Engineer: The target is TsaE, a tRNA threonylcarbamoyladenosine biosynthesis protein: MSYWTLPDETATTALAQRFAAVVDGGLVLYLHGDLGAGKTSFARALLTALGVGERVKSPTYSLVESYRAGELTAWHLDLYRIADAGELEWLGLDALGDAAALVLVEWPERGAGALPAPDLVLELEHAGNGRRARAEPHSDRGRAVLGRLGEG

The starting design is a 65-residue minibinder: DLPELSEEGRRELRKKIEFLLREAEKKFPDSEAVRMMAKRLRAAKNPSSKKLRGADRLVLHFLAQ

Predicted complex (target, then binder):
């Protein structure tokens, strides 16, 4: 279990850049936290750091975005506004869990039953004027990523 | 919560979805998400009305971008 204090958005970006350096083989990452806790900022910073080649979009109502970075495909899901988790089955997300894919899921509880199992759960919460992040591994791939984060 | 559509209603909704899907494929020719969605929708043999309504909403999400 790993823990970070994030006093400002620069700190959130720096953490995301560290994750980008260690997820080259893919990862299913669940992002938990209340509205405004930094989930979207972290996800965008991570995608930007992976060099997806185009400006990472920030549409208010985006349900799903996909990006390519070399051989890695990155998916960013924000399930806050989803009407029914069953809608997600048309995206074939179950096939992504073992692939070289980065799958970032905001509000994963809203997609229960239709998402690949997490490798890692990152919890973001408000902490004074900043944020606090805590990561829990849920697979061998998640444990390996956390171990690599500890190296640097 | 919505009732099951008649067979004709489901057929009409599938036609609408296929039209919207072709529009999404034109708008986003390089999207892996659109490609995978199209493959699964076209392979589905007799999806329920609930699944079809979900597909309709999902395709409209892509077209609204």

Where do they meet?

Analyst: Every structure and outcome here comes from computational prediction, not measurement. The binder's second and third helices and their connecting loop gather Arg40, Leu41, Ala44, Pro47, Lys51 and Ala55 around target Trp90. Nearby, the target offers nonpolar Leu63, Val64, Trp75 and Leu91, and acidic Asp84, Glu87 and Glu89.

Engineer: I need a binder at least as good as the start. Does Leu41 to Pro with Lys50 to Tyr clear that bar?

Analyst: No, it is predicted to fall far short, with no reliable pose. Proline may disrupt helix 2 where Leu41 meets target Trp90, and tyrosine cannot keep Lys50's salt bridge to target Asp84.

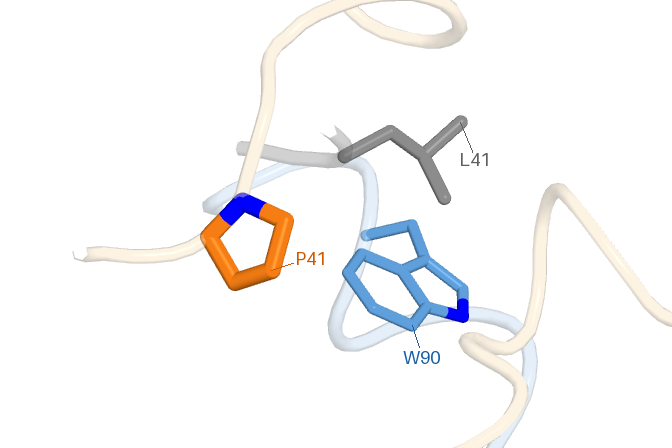
Leu41 to Pro is overlaid on the earlier pose beside target Trp90, with the old side chain gray, the new orange and the target blue. Throughout, dashed lines are the polar contacts of just the one model drawn; the description keeps to bonds found in a majority of the models.

Engineer: Is Arg40 to Pro with Gln65 to Arg an upgrade?

Analyst: No, it is a large predicted downgrade, with uncertain placement. Arg40 lies against target Trp90 and Gly92, while terminal Gln65 only grazes the target. A helix-breaking proline is the likelier culprit, though neither replacement is isolated.

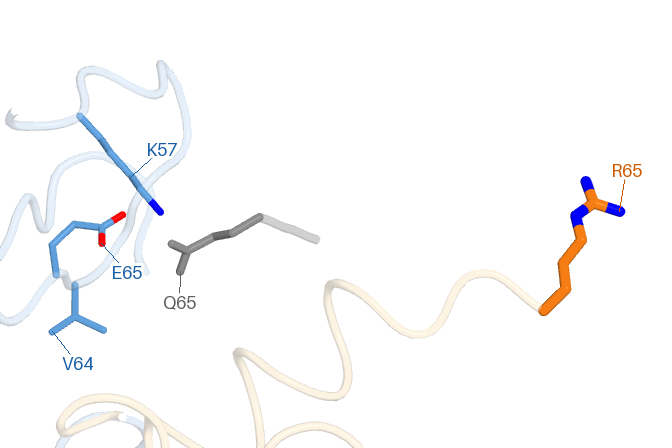
Gln65 to Arg is overlaid near target Lys57, Val64 and Glu65.

Engineer: Does combining Met37 to Ile, Leu41 to Tyr, Leu58 to Gln and Gln65 to His leave less affinity?

Analyst: Yes, far less is predicted, and no dependable complex emerges. Leu58, in helix 3, rests on target Leu91, a greasy partner that probably suits polar glutamine poorly. The other replacements may contribute too.

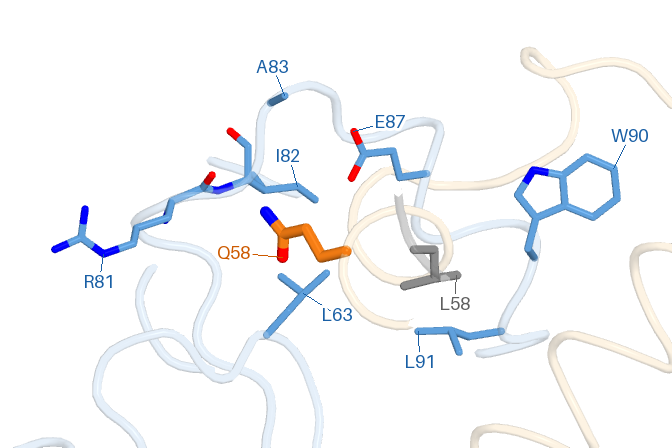
Leu58 to Gln is overlaid near target Leu63, Glu87 and Leu91.

Engineer: Does Arg40 to Asn with His61 to Arg at least match the start?

Analyst: Yes, it is predicted to surpass it and becomes the incumbent. Asn40 still touches target Trp90 and adds a hydrogen bond to its backbone. Arg61 stays against target Ser62 and Leu63, trading histidine's hydrogen bonds to the target backbone for a salt bridge to target Glu87. Either new polar link could explain the gain.

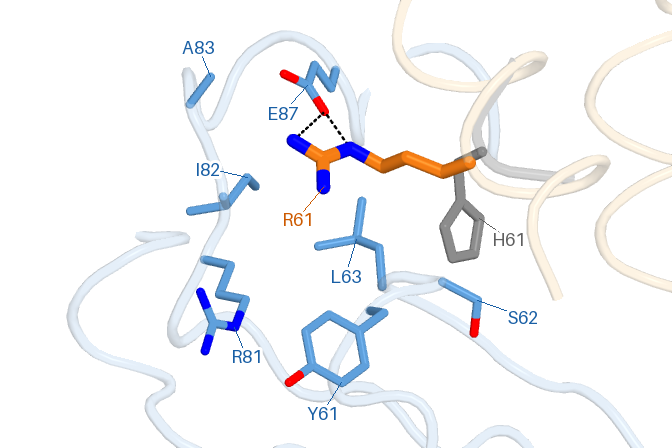
His61 to Arg appears with target Ser62, Leu63 and Glu87.

Engineer: Are Arg35 to Glu, Asn40 to Phe, Ala44 to Met and Arg57 to Leu together an upgrade over that incumbent?

Analyst: No, they are a steep computed downgrade, without a trustworthy pose. Phenylalanine cannot make Asn40's hydrogen bond to target Trp90, and leucine cannot keep Arg57's salt bridge to target Glu87. Both losses plausibly matter.

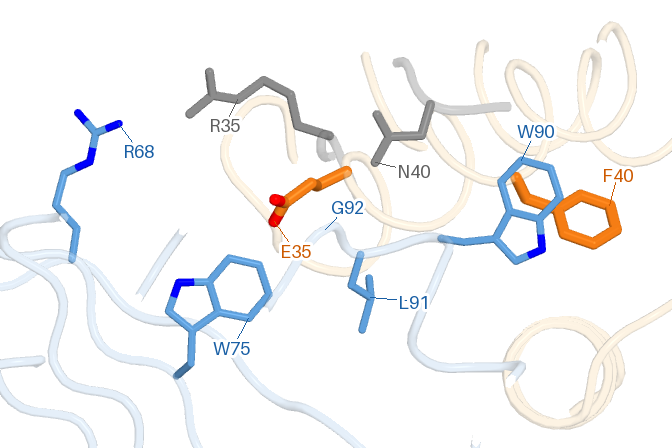
Asn40 to Phe and Arg35 to Glu are overlaid near target Arg68 and Trp90.

Engineer: Does Ala33 to Ile with Phe62 to Leu retain less affinity?

Analyst: Yes, modelled affinity drops. In helix 2, Ile33 reaches target Leu91 but gives up alanine's contact with target Trp75 and its backbone hydrogen bond to target Ser66, perhaps through added bulk. Leu62 loses phenylalanine's contact with target Val64.

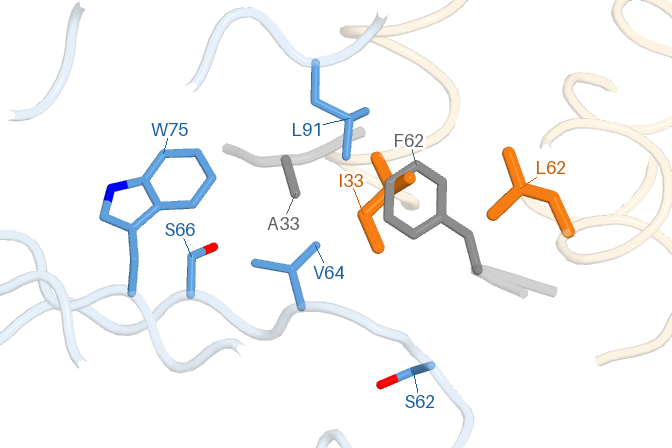
Ala33 to Ile and Phe62 to Leu appear with target Val64, Ser66 and Trp75.

Engineer: Does Ala33 to Ser with Arg61 to Asn meet the incumbent's standard?

Analyst: No, it falls far short in the prediction. Ser33 hydrogen-bonds to the backbone of target Ser62 and Val64 but leaves target Trp75. Short, neutral Asn61 loses both the salt bridge to target Glu87 and the packing against target Leu63.

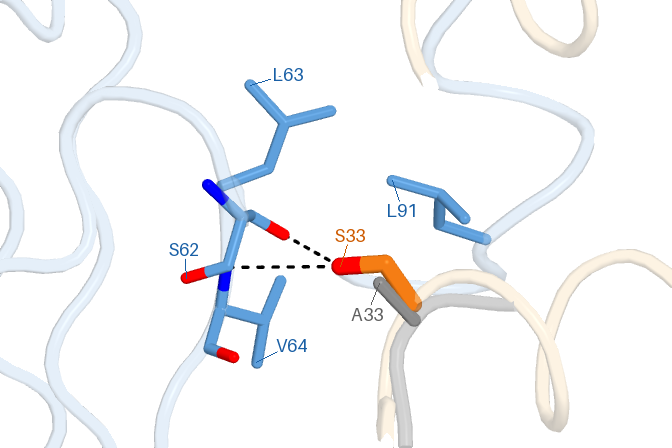
Ala33 to Ser appears near target Ser62 and Val64, with the old binder superimposed.

Engineer: Is the mutant with Pro47 to Leu, Lys51 to Phe, Gly54 to Trp and Leu58 to Phe an upgrade?

Analyst: No, it is a major predicted downgrade and cannot be placed reliably. Lys51's charge pairing with target Glu89 becomes impossible, and the larger side chains may crowd target Trp90 and Leu91.

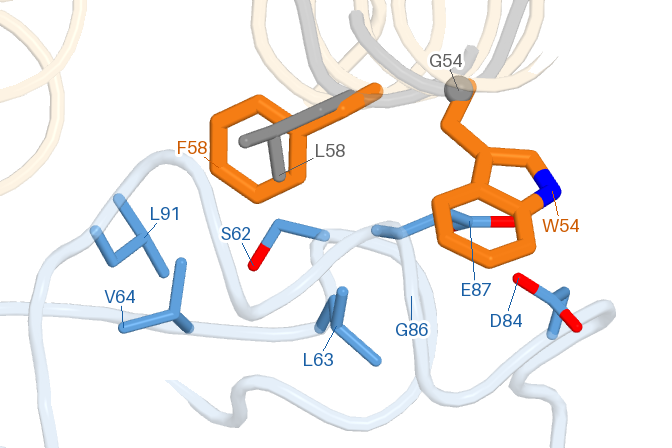
Leu58 to Phe and Gly54 to Trp are overlaid near target Glu87 and Leu91.

Engineer: Do Leu41 to Glu, Ala55 to Gly, Leu58 to Ile and Phe62 to Asp together lower affinity?

Analyst: Yes, expected affinity is far lower, and the pose is uncertain. Acids replace nonpolar groups that touch target Trp90 and Val64, probably a poor trade beside an acidic patch. Glycine may also loosen helix 3.

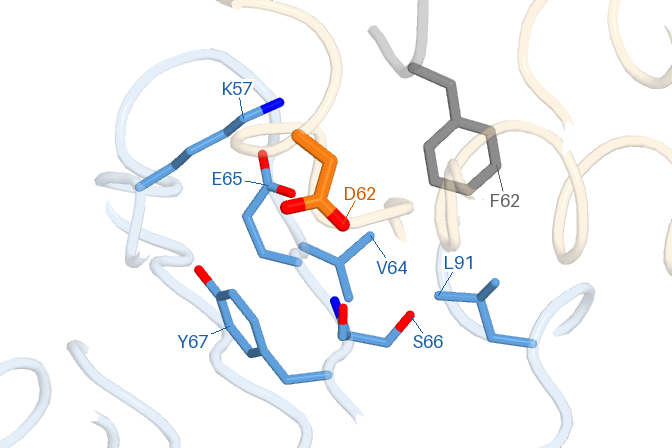
Phe62 to Asp is overlaid near target Val64, Glu65 and Leu91.

Engineer: Does combining Ala33 to Met, Ala55 to Leu, Arg57 to Tyr and Leu58 to Phe clear the bar?

Analyst: No, it is predicted to miss widely, with no convincing arrangement. Tyrosine removes the charge facing target Glu87, and there may be little room where the alanines meet target Trp75 and Trp90.

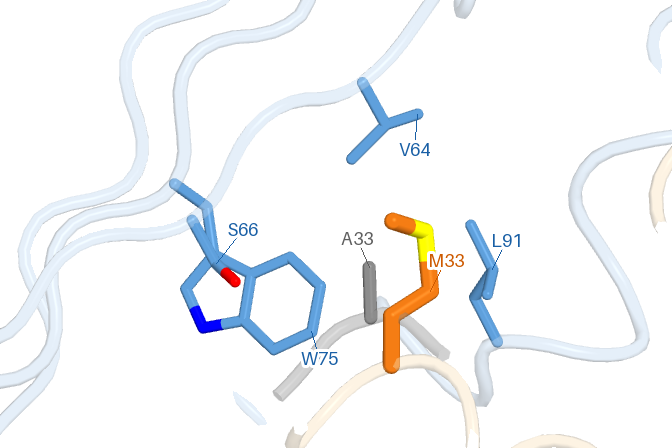
Ala33 to Met appears with target Val64, Ser66 and Trp75.

Engineer: Is Lys51 to Ser with Gly54 to Arg an upgrade?

Analyst: No, it is a modelled downgrade. Ser51 hydrogen-bonds to target Glu89, while Arg54 takes over the salt bridge to it. Binder Ala33 loses target Val64, so relocating the charge along helix 3 may shift the fit elsewhere.

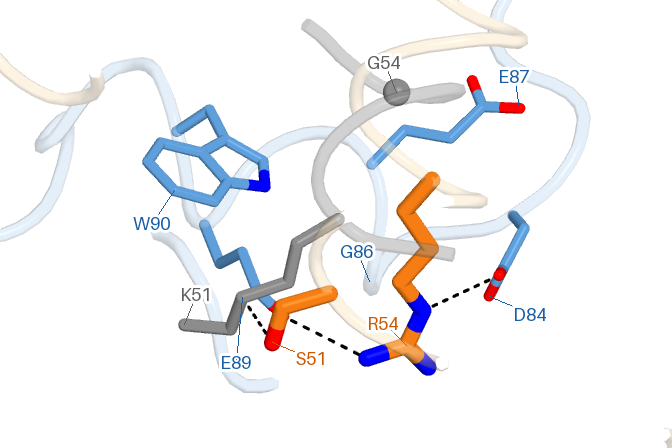
Lys51 to Ser and Gly54 to Arg appear with target Gly86, Glu89 and Trp90.

Engineer: Does Ala55 to Ile with Leu58 to Arg retain less affinity?

Analyst: Yes, much less is predicted. Ile55 still touches target Trp90, but Arg58 abandons target Leu91 for a salt bridge with target Glu87. That pairing may be poor compensation for lost nonpolar packing.

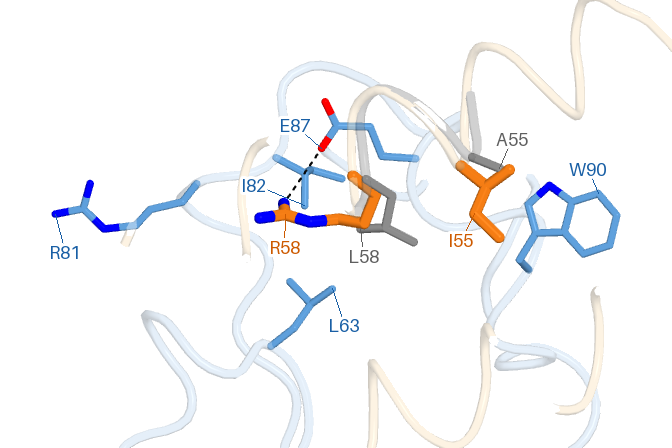
Leu58 to Arg and Ala55 to Ile appear near target Glu87 and Trp90, with the old binder superimposed.

Engineer: Is Leu41 to Phe with Gly54 to Ala at least as good as the incumbent?

Analyst: Yes, it is predicted to surpass it, and both replacements carry forward. Phe41 keeps the contact with target Trp90, now with an aromatic ring. Ala54 settles against target Glu87, which glycine only brushes, and may steady helix 3. Their contributions are not separated.

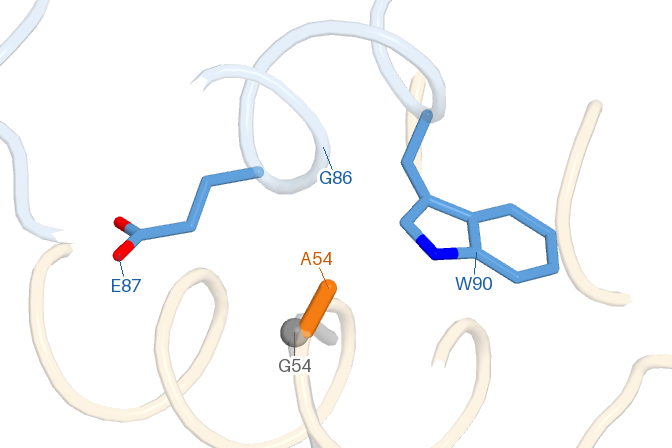
Gly54 to Ala appears with target Gly86, Glu87 and Trp90.

Engineer: Is Met36 to Val with Leu58 to His an upgrade?

Analyst: No, it is a large computed downgrade. Val36 keeps target Trp75 and adds target Leu91 and Ala95. However, His58 moves from target Leu91 to target Leu63, which binder Arg61 no longer touches. The more polar ring may suit this greasy patch badly.

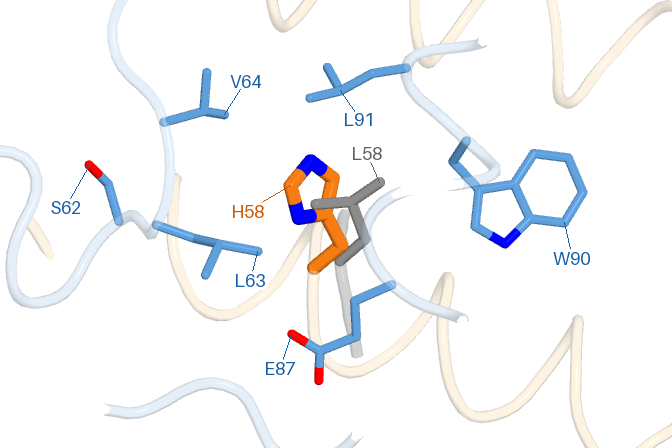
Leu58 to His appears with target Leu63, Glu87 and Leu91.

Engineer: Does the mutant with Leu21 to Ile, Lys26 to Arg, Arg53 to Tyr and Phe62 to Leu retain less affinity?

Analyst: No, it is predicted to hold more and becomes the incumbent. Only position 62 steadily touches the target, switching from its Val64 to its Leu63. The same leucine fares worse alongside Ile33, so context seems to matter, and the contacts do not clearly explain the gain.

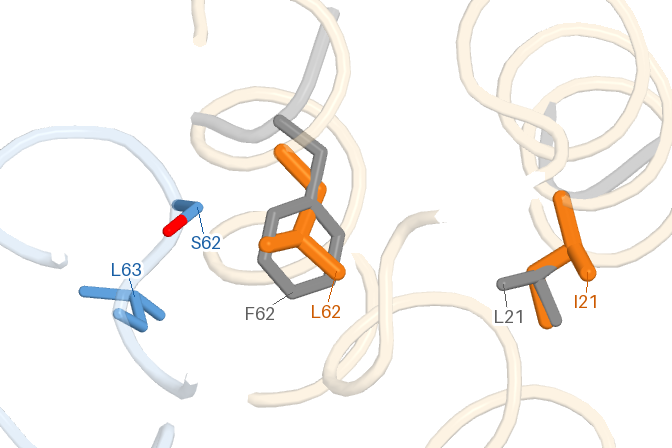
Phe62 to Leu and Leu21 to Ile appear with target Ser62 and Leu63, with the old binder superimposed.

Engineer: Does Arg26 to Ala with Phe28 to Pro clear that bar?

Analyst: No, it is expected to fall short. Neither position, in helix 1 and the following loop, has a steady target partner before or after. The contacts offer no explanation, though the binder's own fold may suffer.

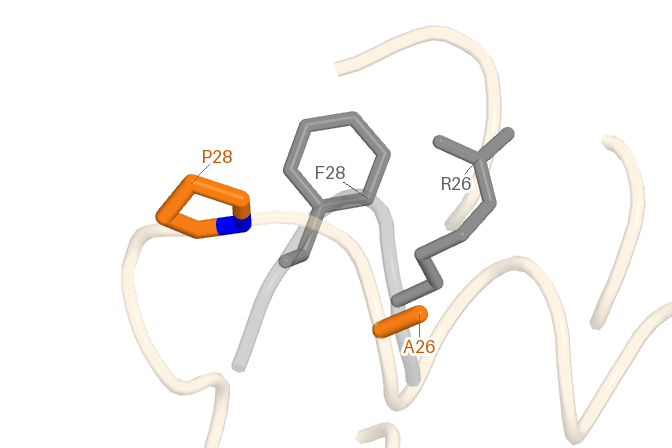
Arg26 to Ala and Phe28 to Pro appear with no target residue close enough to draw.

Engineer: Is Asn40 to Arg with Leu58 to Phe an upgrade?

Analyst: No, it is a predicted downgrade. Arg40 hydrogen-bonds to the backbone of target Glu89 instead of target Trp90. Phe58 keeps target Glu87 and Leu91 and reaches target Leu63, but binder Leu62 loses that contact, perhaps displaced by the ring.

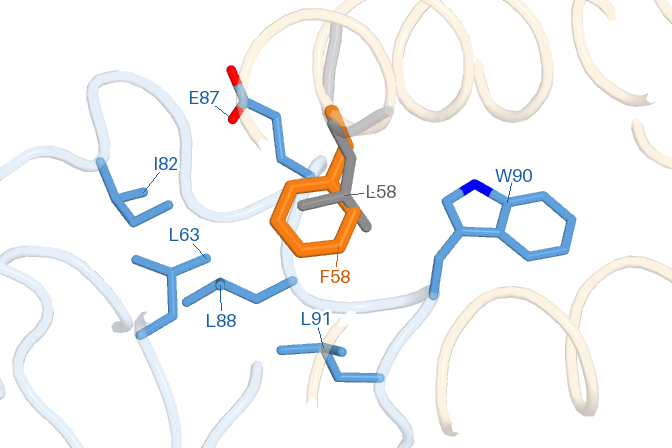
Leu58 to Phe appears with target Leu63, Glu87 and Leu91.

Engineer: Which design is best overall?

Analyst: The incumbent carrying Ile21, Arg26, Asn40, Phe41, Tyr53, Ala54, Arg61 and Leu62 is predicted to bind far better than the start, with a confidently modelled interface: DLPELSEEGRRELRKKIEFLIREAERKFPDSEAVRMMAKNFRAAKNPSSKKLYAADRLVLRLLAQ

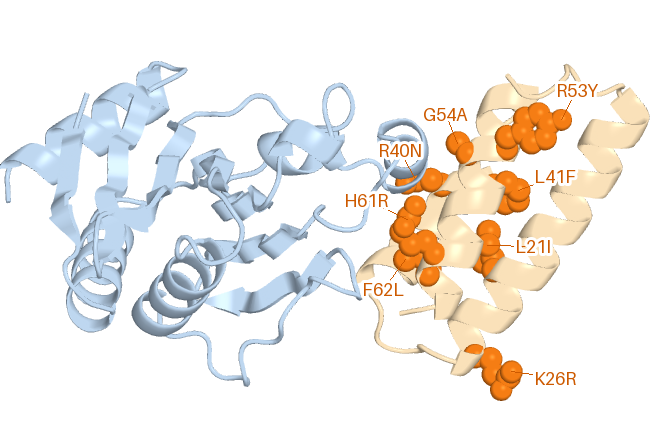
The final complex shows the target pale blue, the binder pale orange and side chains that differ from the start as orange spheres.

Engineer: What does this target want from a binder?

Analyst: The predictions favor enclosing target Trp90 with binder Phe41, Pro47 and small Ala44 and Ala55, plus hydrogen bonds from Asn40 and the backbone of Lys51. They favor long, positive side chains at binder 57 and 61 facing target Glu87, with compact Ala54 alongside. Nonpolar binder Ala33, Met36, Leu58 and Leu62 cover target Val64, Leu91 and Leu63, while binder Glu32 hydrogen-bonds to target Ser66.

Every mutant replacing Ala33, Ala55, Arg57 or Leu58 fares worse, although always with other replacements present, so each preference is an inference. The predictions argue against proline in helix 2, polar or charged groups on the nonpolar patch, and much added bulk where alanine already fits.